# Designing a minibinder for the hydrophobic surface binding protein of Agaricus bisporus

Target sequence: MQLKSLVYLGSAFTLVFGATTQDVLNDINTLRSRLNTLDNDLHGFSGGILDALAIHNAATSVQSATDDTTSDVQDVPTPISEADAQSILDAITGIAPIIKDSLTTIVAKKSDFESVPLGGISIARGDLNNLAGSTSNLEDALIASTPADLLDEANAIRNEIDAAFAAAIAAF

Starting minibinder: EEEEEELRRRAHRRRKRRRRLMRKLNQLQQQFQILQMMMRMIESERDSSSDSSETREILEEIRRMLRKVGRKMKKIKRELAALQ

The two are predicted to dock like this:
């Protein structure tokens, strides 16, 4: 390398031993599993207090996996290779239907949540808003790490998921 | 130089694990508080209305959930202590 040491010093300050793209893909697999649990719990829900508690617990588990994913995405050195970015984008695209199904289902079950005592509907609404916030943080991290030529695809899936959350929050 | 890089990687992995454990512990603490509140409110209403086998089953399930959450919190606290 014939560039001056000053140029390398600037680059060395940004070198961080952090997460890998495989770590992010593993996190997304965990997130998919927790989303499936939440989705299943919502589909079986008919208003019982213990079932509402299980849904709350599944929602916080999804939020935790989402935040863990965000943390790893932020730790992956940028720019991410085209192949790795496409793999991550494919993984997110694969979980989007589960997200949209859960959001549609929770809205369909609003009256069942209203029947839950001890503020069940308020807890569920809080979980919905918290998941939207955590999802937005993950999306921001992913967009920041996405190569320019994949940004259109990444923004399309972000807009799809954001629209689904906005519709659910408005209806719930 | 190579040894210093490995030490930085180990430190980074330890910080990441600690952060994830703390996040999980916070969520378990919230679950524990909600379960305790539910149990207290159900027991208060039970005194003012007729006792039922369904109410007793719900209280027993909440107690089982409290024990499970408590065990998970204890395990995480031990793991956090081991990371120092």
């Amino acid at each position: 390398m014939q560039l001056k040491s000053l140029v390398y010093l600037g680059s060395a300050f940004t070198l961080v031993f952090g997460a890998t793209t495989q770590d992010v893909l593993n996190d997304i697999n965990t997130l998919r599993s927790r989303l499936n649990t939440l989705d299943n719990d919502l589909h079986g829900f008919s208003g019982g207090i213990l079932d509402a508690l299980a849904i709350h617990n599944a929602a916080t588990s999804v939020q935790s996996a989402t935040d863990d994913t965000t943390s790893d995405v932020q730790d992956v050195p940028t720019p991410i290779s085209e192949a790795d970015a496409q793999s991550i984008l494919d993984a997110i695209t694969g979980i989007a239907p589960i997200i949209k199904d859960s959001l549609t289902t929770i809205v369909a079950k609003k009256s069942d949540f209203e029947s839950v005592p001890l503020g069940g509907i308020s807890i569920a609404r809080g979980d919905l808003n918290n998941l939207a916030g955590s999802t937005s943080n993950l999306e921001d991290a992913l967009i920041a790490s996405t190569p320019a030529d994949l940004l259109d695809e990444a923004n399309a899936i972000r807009n799809e998921i954001d629209a689904a959350f906005a519709a659910a929050i408005a209806a719930f | 130089e190579e040894e210093e890089e490995e030490l930085r990687r180990r430190a980074h992995r330890r910080r990441k694990r600690r952060r994830r454990l703390m996040r999980k512990l916070n969520q378990l603490q919230q679950q524990f508080q909600i379960l305790q509140m539910m149990m207290r409110m159900i027991e208060s209403e039970r005194d003012s209305s007729s006792d039922s086998s369904e109410t007793r089953e719900i209280l027993e399930e909440i107690r089982r959930m409290l024990r499970k959450v408590g065990r998970k919190m204890k395990k995480i606290k031990r793991e956090l202590a081991a990371l120092q």

Every structure here, and every gain, loss or tie in binding, is a computed estimate rather than a measurement.

## Trial 1: glutamine 31 to phenylalanine

With glutamine 31 changed to phenylalanine, does the binder hold the target more tightly than the parent sequence (the best design so far, here the starting one)?

Result: Yes, predicted binding is much tighter.

On the binder's first helix, Gln31 hydrogen-bonds to the target's Asn57. Phe31 instead packs against Leu53 and His56, and covering this partly hydrophobic patch with a ring probably outweighs the lost bond. The mutation is kept.

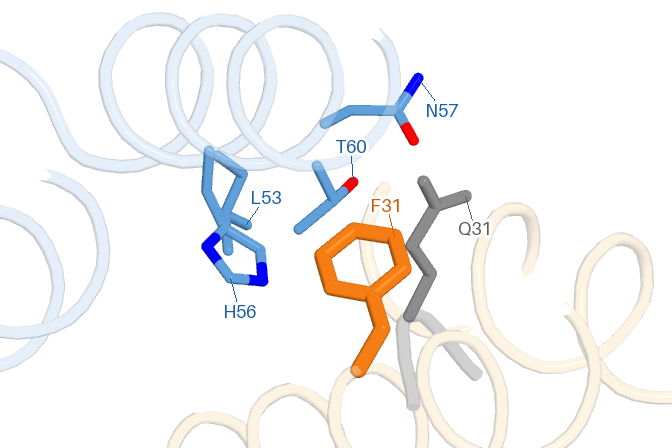
Glutamine 31 to phenylalanine near target Leu53, His56, Asn57 and Thr60, with the old side chain gray, the new one orange and target residues blue. Here and below, any dashes link polar atoms that lie close in one sampled model; some don't hold up in repeat predictions, and the text doesn't count them.

## Trial 2: arginine 20 to proline

How would you rate arginine 20 to proline: helpful, harmful or neutral?

Result: Very harmful to predicted binding.

Arg20 forms a salt bridge with the target's Asp68, which proline hardly reaches. Proline also lacks the backbone NH that a helix needs, so it may distort the first helix. The parent sequence stands.

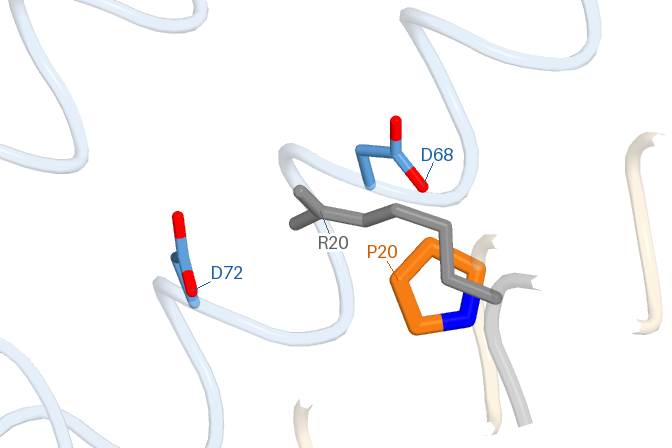
Arginine 20 to proline, with target Asp68 and Asp72.

## Trial 3: glutamate 5 to serine

Is glutamate 5 to serine favourable or unfavourable for binding?

Result: Neither; it looks neutral in the prediction.

Near the binder's N-terminus, Glu5 rests against the target's Leu15, while serine makes no lasting contact. That contact seems dispensable. Glu5 stays.

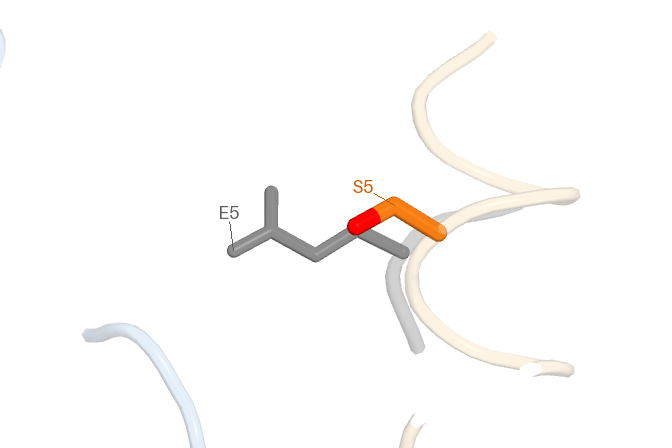
Glutamate 5 to serine, with the old binder overlaid on the new pose and no target residue near enough to draw.

## Trial 4: methionine 65 to asparagine

Does methionine 65 to asparagine damage binding?

Result: It does; predicted binding suffers severely.

Met65, on the second helix, packs against the target's Leu53. With asparagine, the binder cannot be placed reliably, so its new contacts are unknown. A short polar amide may suit neither this hydrophobic spot nor the packing between the binder's helices. Met65 stays.

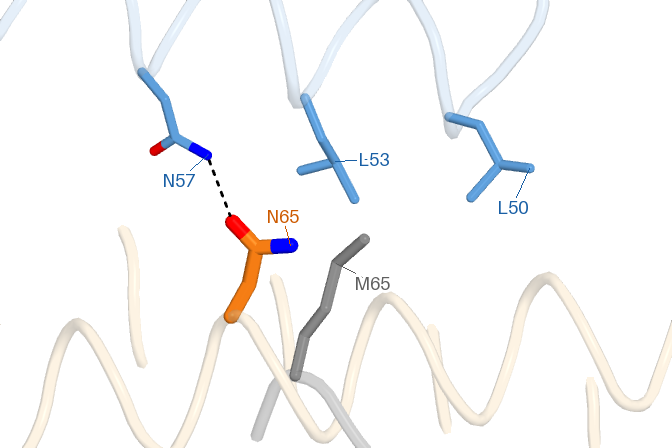
Methionine 65 to asparagine, with target Leu50, Leu53 and Asn57.

## Trial 5: glutamate 5 to methionine, arginine 8 to glycine

Do glutamate 5 to methionine and arginine 8 to glycine together help or hurt?

Result: Neither, by the prediction.

Met5 lies against the target's Leu15, as glutamate does, and Gly8 gives up arginine's faint contact with the same residue. Leu15 appears to offer little. Neither mutation is kept.

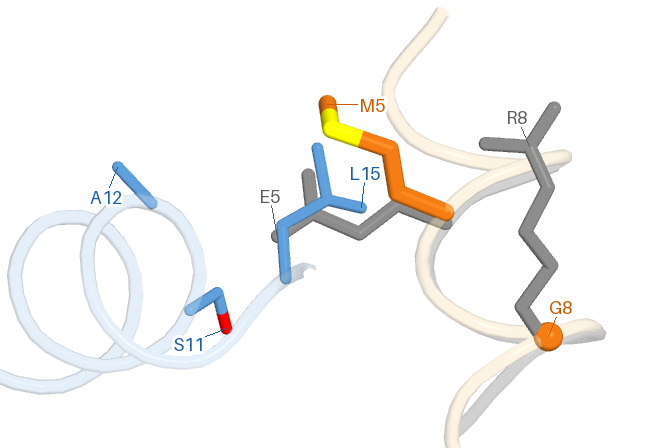
Glutamate 5 to methionine and arginine 8 to glycine, with target Ser11, Ala12 and Leu15.

## Trial 6: glutamate 2 to aspartate, leucine 35 to alanine

What happens when the binder carries glutamate 2 to aspartate and leucine 35 to alanine?

Result: Predicted binding stays about level.

Neither acid at position 2 engages the target. Leu35 packs against the target's Leu53, which alanine only grazes; perhaps Phe31 and Met38 already cover it well enough. The parent sequence is unchanged.

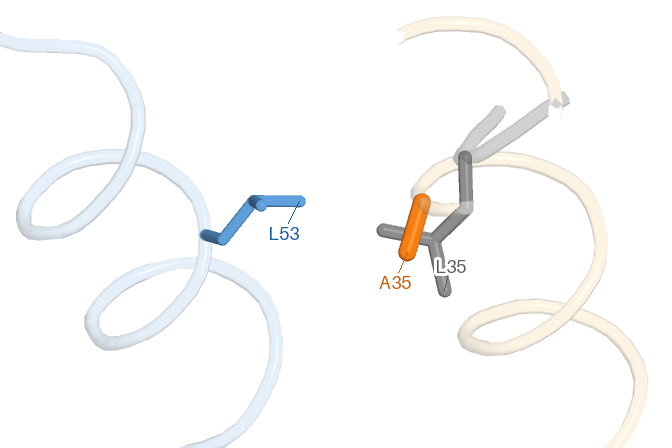
Leucine 35 to alanine, with target Leu53.

## Trial 7: glutamine 27 to methionine

Does the glutamine 27 to methionine variant bind more tightly than the parent sequence?

Result: No, predicted binding is essentially unchanged.

Gln27 hydrogen-bonds to the backbone of the target's Thr60, whereas methionine lies along Thr60, Gln63 and Ser64. On this polar stretch, the trade seems even. The binder's Met65 also loses touch with Leu53, suggesting that this contact alone does not explain trial 4. Gln27 stays.

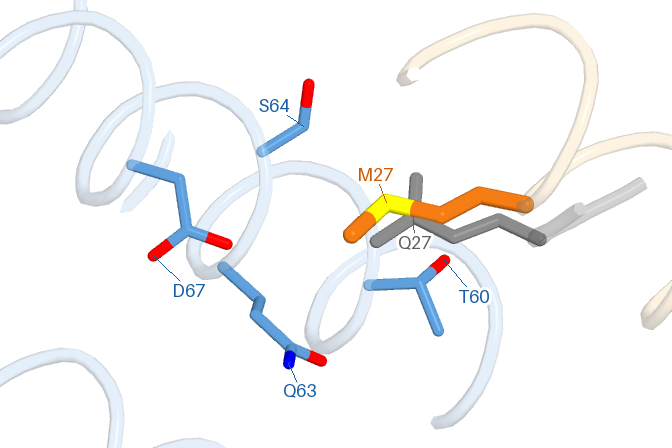
Glutamine 27 to methionine, with target Thr60, Gln63, Ser64 and Asp67.

## Trial 8: arginine 20 to glutamine, isoleucine 58 to leucine

How would you rate arginine 20 to glutamine with isoleucine 58 to leucine: helpful, harmful or neutral?

Result: Helpful; predicted binding improves.

Gln20 replaces the salt bridge to the target's Asp68 with a hydrogen bond. On the second helix, Ile58 only brushes the target's Leu50, while Leu58 packs against Ile49. The binder also shifts, bringing its Arg9 to the target's Asp23 and the backbone of Gly18.

Neither mutation can be credited alone. Still, the salt bridge at position 20 appears replaceable, which points to helix distortion as proline's likelier problem. Both mutations enter the parent sequence.

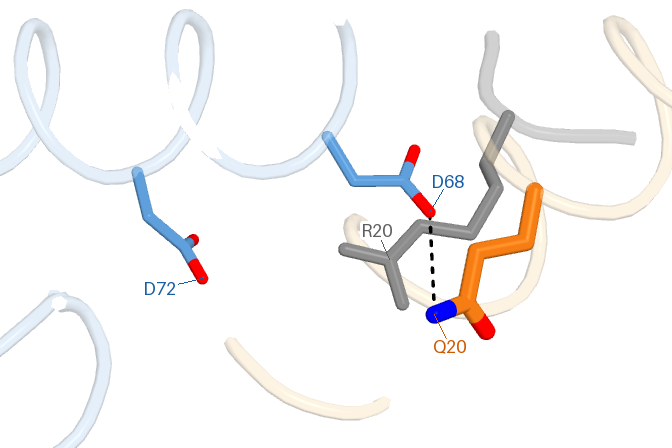
Arginine 20 to glutamine, with target Asp68 and Asp72.

## Trial 9: histidine 12 to tyrosine

Is histidine 12 to tyrosine favourable or unfavourable?

Result: Favourable for predicted binding.

His12, early in the first helix, packs against the target's Asp23 and loop residues Gly18 and Ala19, and hydrogen-bonds to Asp72. Tyrosine preserves all of this and also packs against Asp72. Its larger ring probably fills the site better while still offering a hydrogen-bond donor. Tyr12 is carried forward.

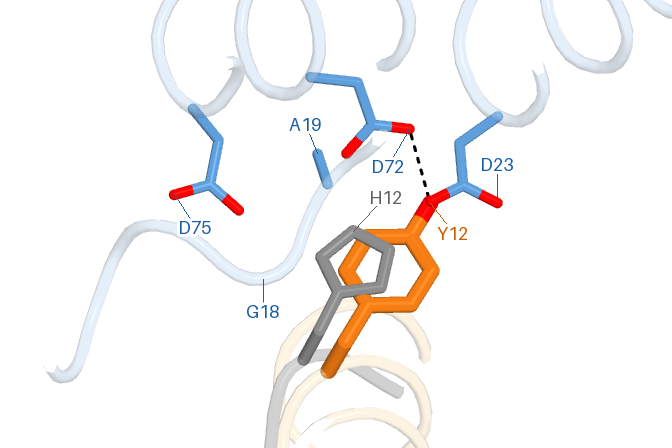
Histidine 12 to tyrosine, with target Gly18, Ala19, Asp23, Asp72 and Asp75.

## Trial 10: methionine 41 to valine

Does methionine 41 to valine damage binding?

Result: It doesn't; predicted binding is stable.

Late in the first helix, Met41 meets Leu118 on a target loop. The shorter valine still reaches it, so length seems unimportant here. Met41 stays.

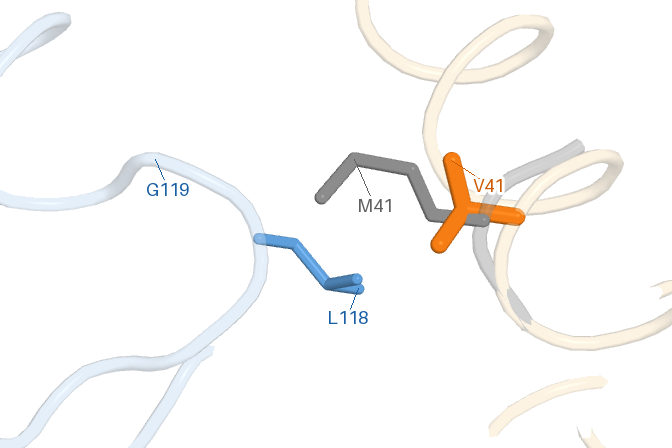
Methionine 41 to valine, with target Leu118 and Gly119.

## Trial 11: methionine 41 to aspartate

Does methionine 41 to aspartate help or hurt?

Result: Neither; predicted binding holds steady.

Aspartate, like methionine, touches the target's Leu118. A charge would usually be costly if buried beside leucine, so this position is probably partly exposed to water. The mutation is set aside.

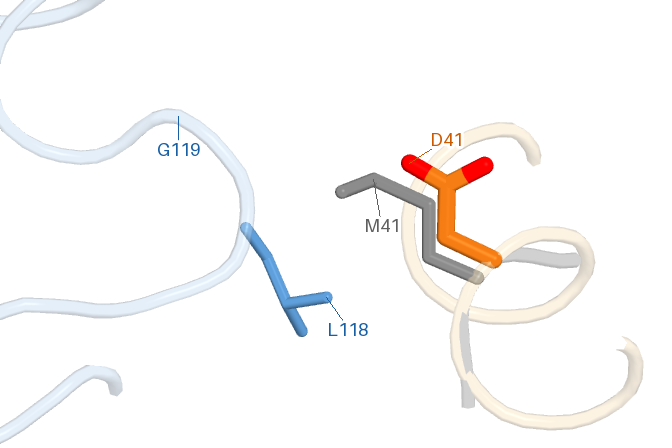
Methionine 41 to aspartate, with target Leu118 and Gly119.

## Trial 12: arginine 23 to threonine, methionine 38 to leucine

What happens with arginine 23 to threonine and methionine 38 to leucine?

Result: Predicted binding deteriorates.

The binder's Arg23 packs against the target's Ser64 and Asp67, forms a salt bridge with Asp68, and hydrogen-bonds to Ser71 and the Asp67 backbone. Short, uncharged threonine merely skims Ser64. Meanwhile, Leu38 retains methionine's contacts with Ile49 and Leu118 but misses Leu53. Either loss could be responsible, and both mutations are dropped.

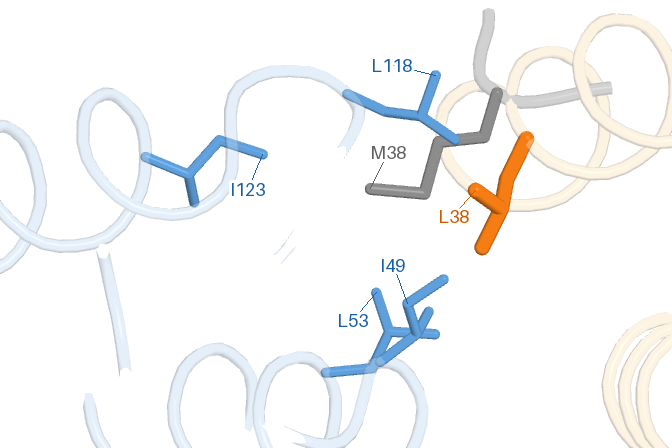
Methionine 38 to leucine, with target Ile49, Leu53, Leu118 and Ile123.

## Trial 13: arginine 8 to glycine

Does arginine 8 to glycine, on its own, bind more tightly than the parent sequence?

Result: No, computed binding is about the same.

Arg8 now has no consistent partner, and glycine only brushes the target's Val16 and Phe17. Nearby, the binder's Arg9 and Tyr12 lose contact with Gly18 while its Arg15 gains a hydrogen bond to the Phe17 backbone, with no apparent net effect. Arg8 stays.

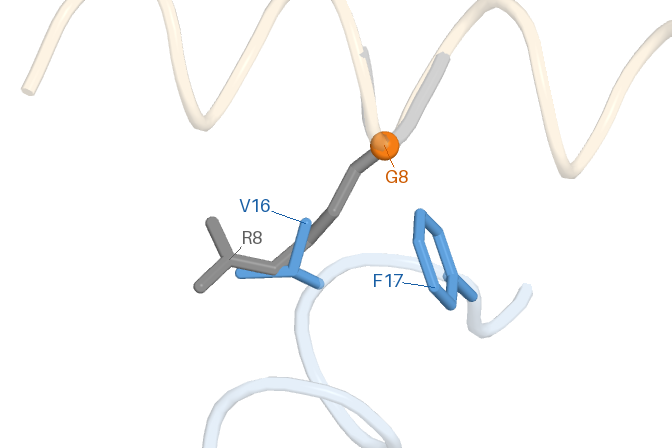
Arginine 8 to glycine, with target Val16 and Phe17.

## Trial 14: glutamate 4 to proline

How would you rate glutamate 4 to proline: helpful, harmful or neutral?

Result: Neutral for predicted binding.

Neither residue holds a contact with the target. Proline is generally easier to accommodate near the start of a helix, which may explain the contrast with position 20. Glu4 stays.

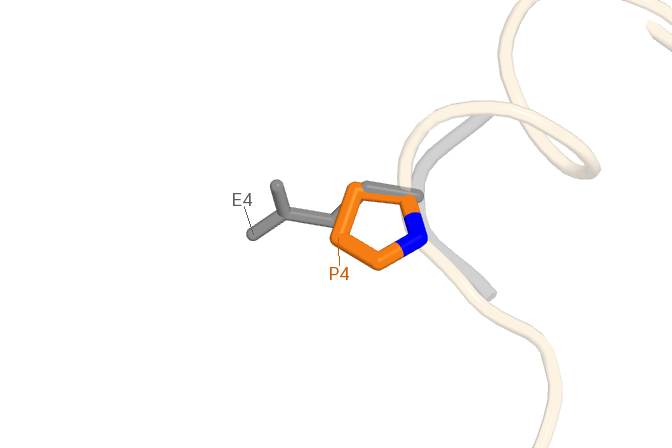
Glutamate 4 to proline, with no target residue near enough to draw.

## Trial 15: arginine 15 to histidine, isoleucine 34 to tyrosine

Is arginine 15 to histidine with isoleucine 34 to tyrosine favourable or unfavourable?

Result: Strongly unfavourable for predicted binding.

Arg15 forms a salt bridge with the target's Asp75, and Ile34 packs against His56. The variant has no dependable modelled position on the target, so contacts cannot settle the cause. Shorter, mostly neutral histidine may forfeit the salt bridge, tyrosine may crowd His56, or both. Neither is kept.

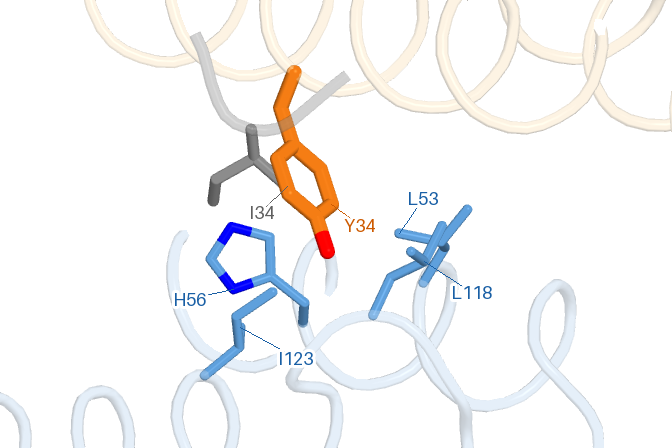
Isoleucine 34 to tyrosine, with target Leu53, His56, Leu118 and Ile123.

## Trial 16: tyrosine 12 to leucine

Does tyrosine 12 to leucine damage binding?

Result: It does; predicted binding falls sharply.

Leucine keeps none of tyrosine's contacts with the target's Gly18, Ala19, Asp23 and Asp72. The binder shifts, and its Arg9 and Arg15 lose their salt bridges to Asp23 and Asp75. Histidine and tyrosine both offer a flat ring and a hydrogen-bonding group, so this acidic site probably needs more than hydrophobic bulk. Tyr12 stays.

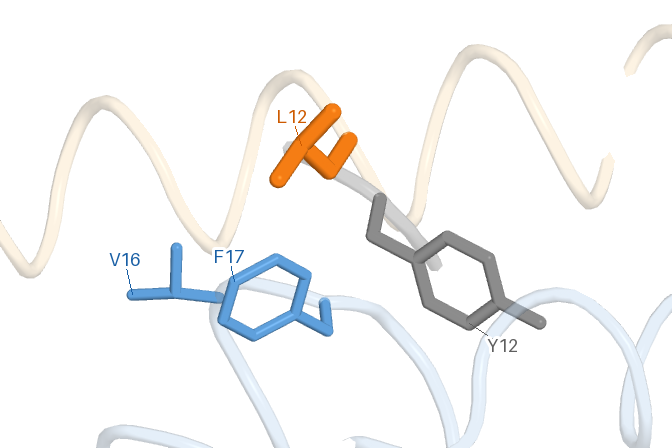
Tyrosine 12 to leucine, with the old binder overlaid on the new pose and target Val16 and Phe17.

## What this target wants from a binder

The best design comes from trial 9 and carries Tyr12, Gln20, Phe31 and Leu58. It is predicted to bind far better than the starting sequence, with a confidently modelled interface.

Final minibinder: EEEEEELRRRAYRRRKRRRQLMRKLNQLQQFFQILQMMMRMIESERDSSSDSSETRELLEEIRRMLRKVGRKMKKIKRELAALQ

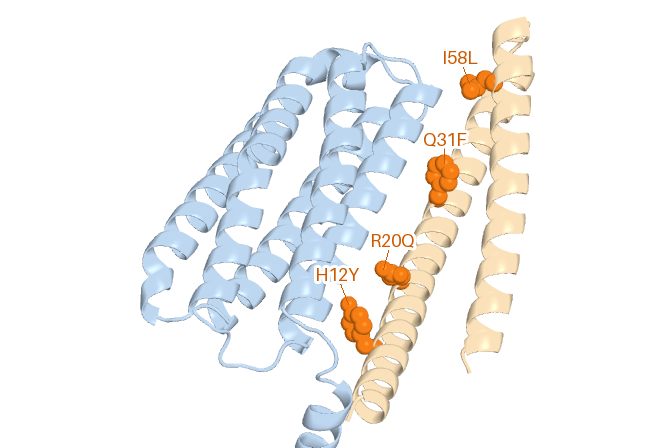
The final complex, with the target pale blue, the binder pale orange and side chains that differ from the start as orange spheres.

Against the target's acidic stretch (Asp23, Asp27, Asp68, Asp72 and Asp75), the predictions favor positive charges and hydrogen-bond donors. The binder's Arg9, Arg15, Lys16, Arg19 and Arg23 supply salt bridges, though none was changed alone. Position 12 does best with tyrosine, and position 20 can take a neutral donor such as glutamine.

Around the target's Ile49, Leu50, Leu53, His56 and Leu118, the predictions favor mostly nonpolar side chains. Phenylalanine at binder position 31 gives a large gain on its own, and Ile34, Met38, Ile42, Leu58 and Met65 pack alongside it. Positions 2, 4, 5, 8, 27, 35 and 41 tolerate the substitutions tried, without benefit.

The predictions argue against proline in mid-helix at position 20, asparagine at 65 and leucine at 12. They also disfavor Thr23 with Leu38, and His15 with Tyr34, although the responsible member of each pair is unknown.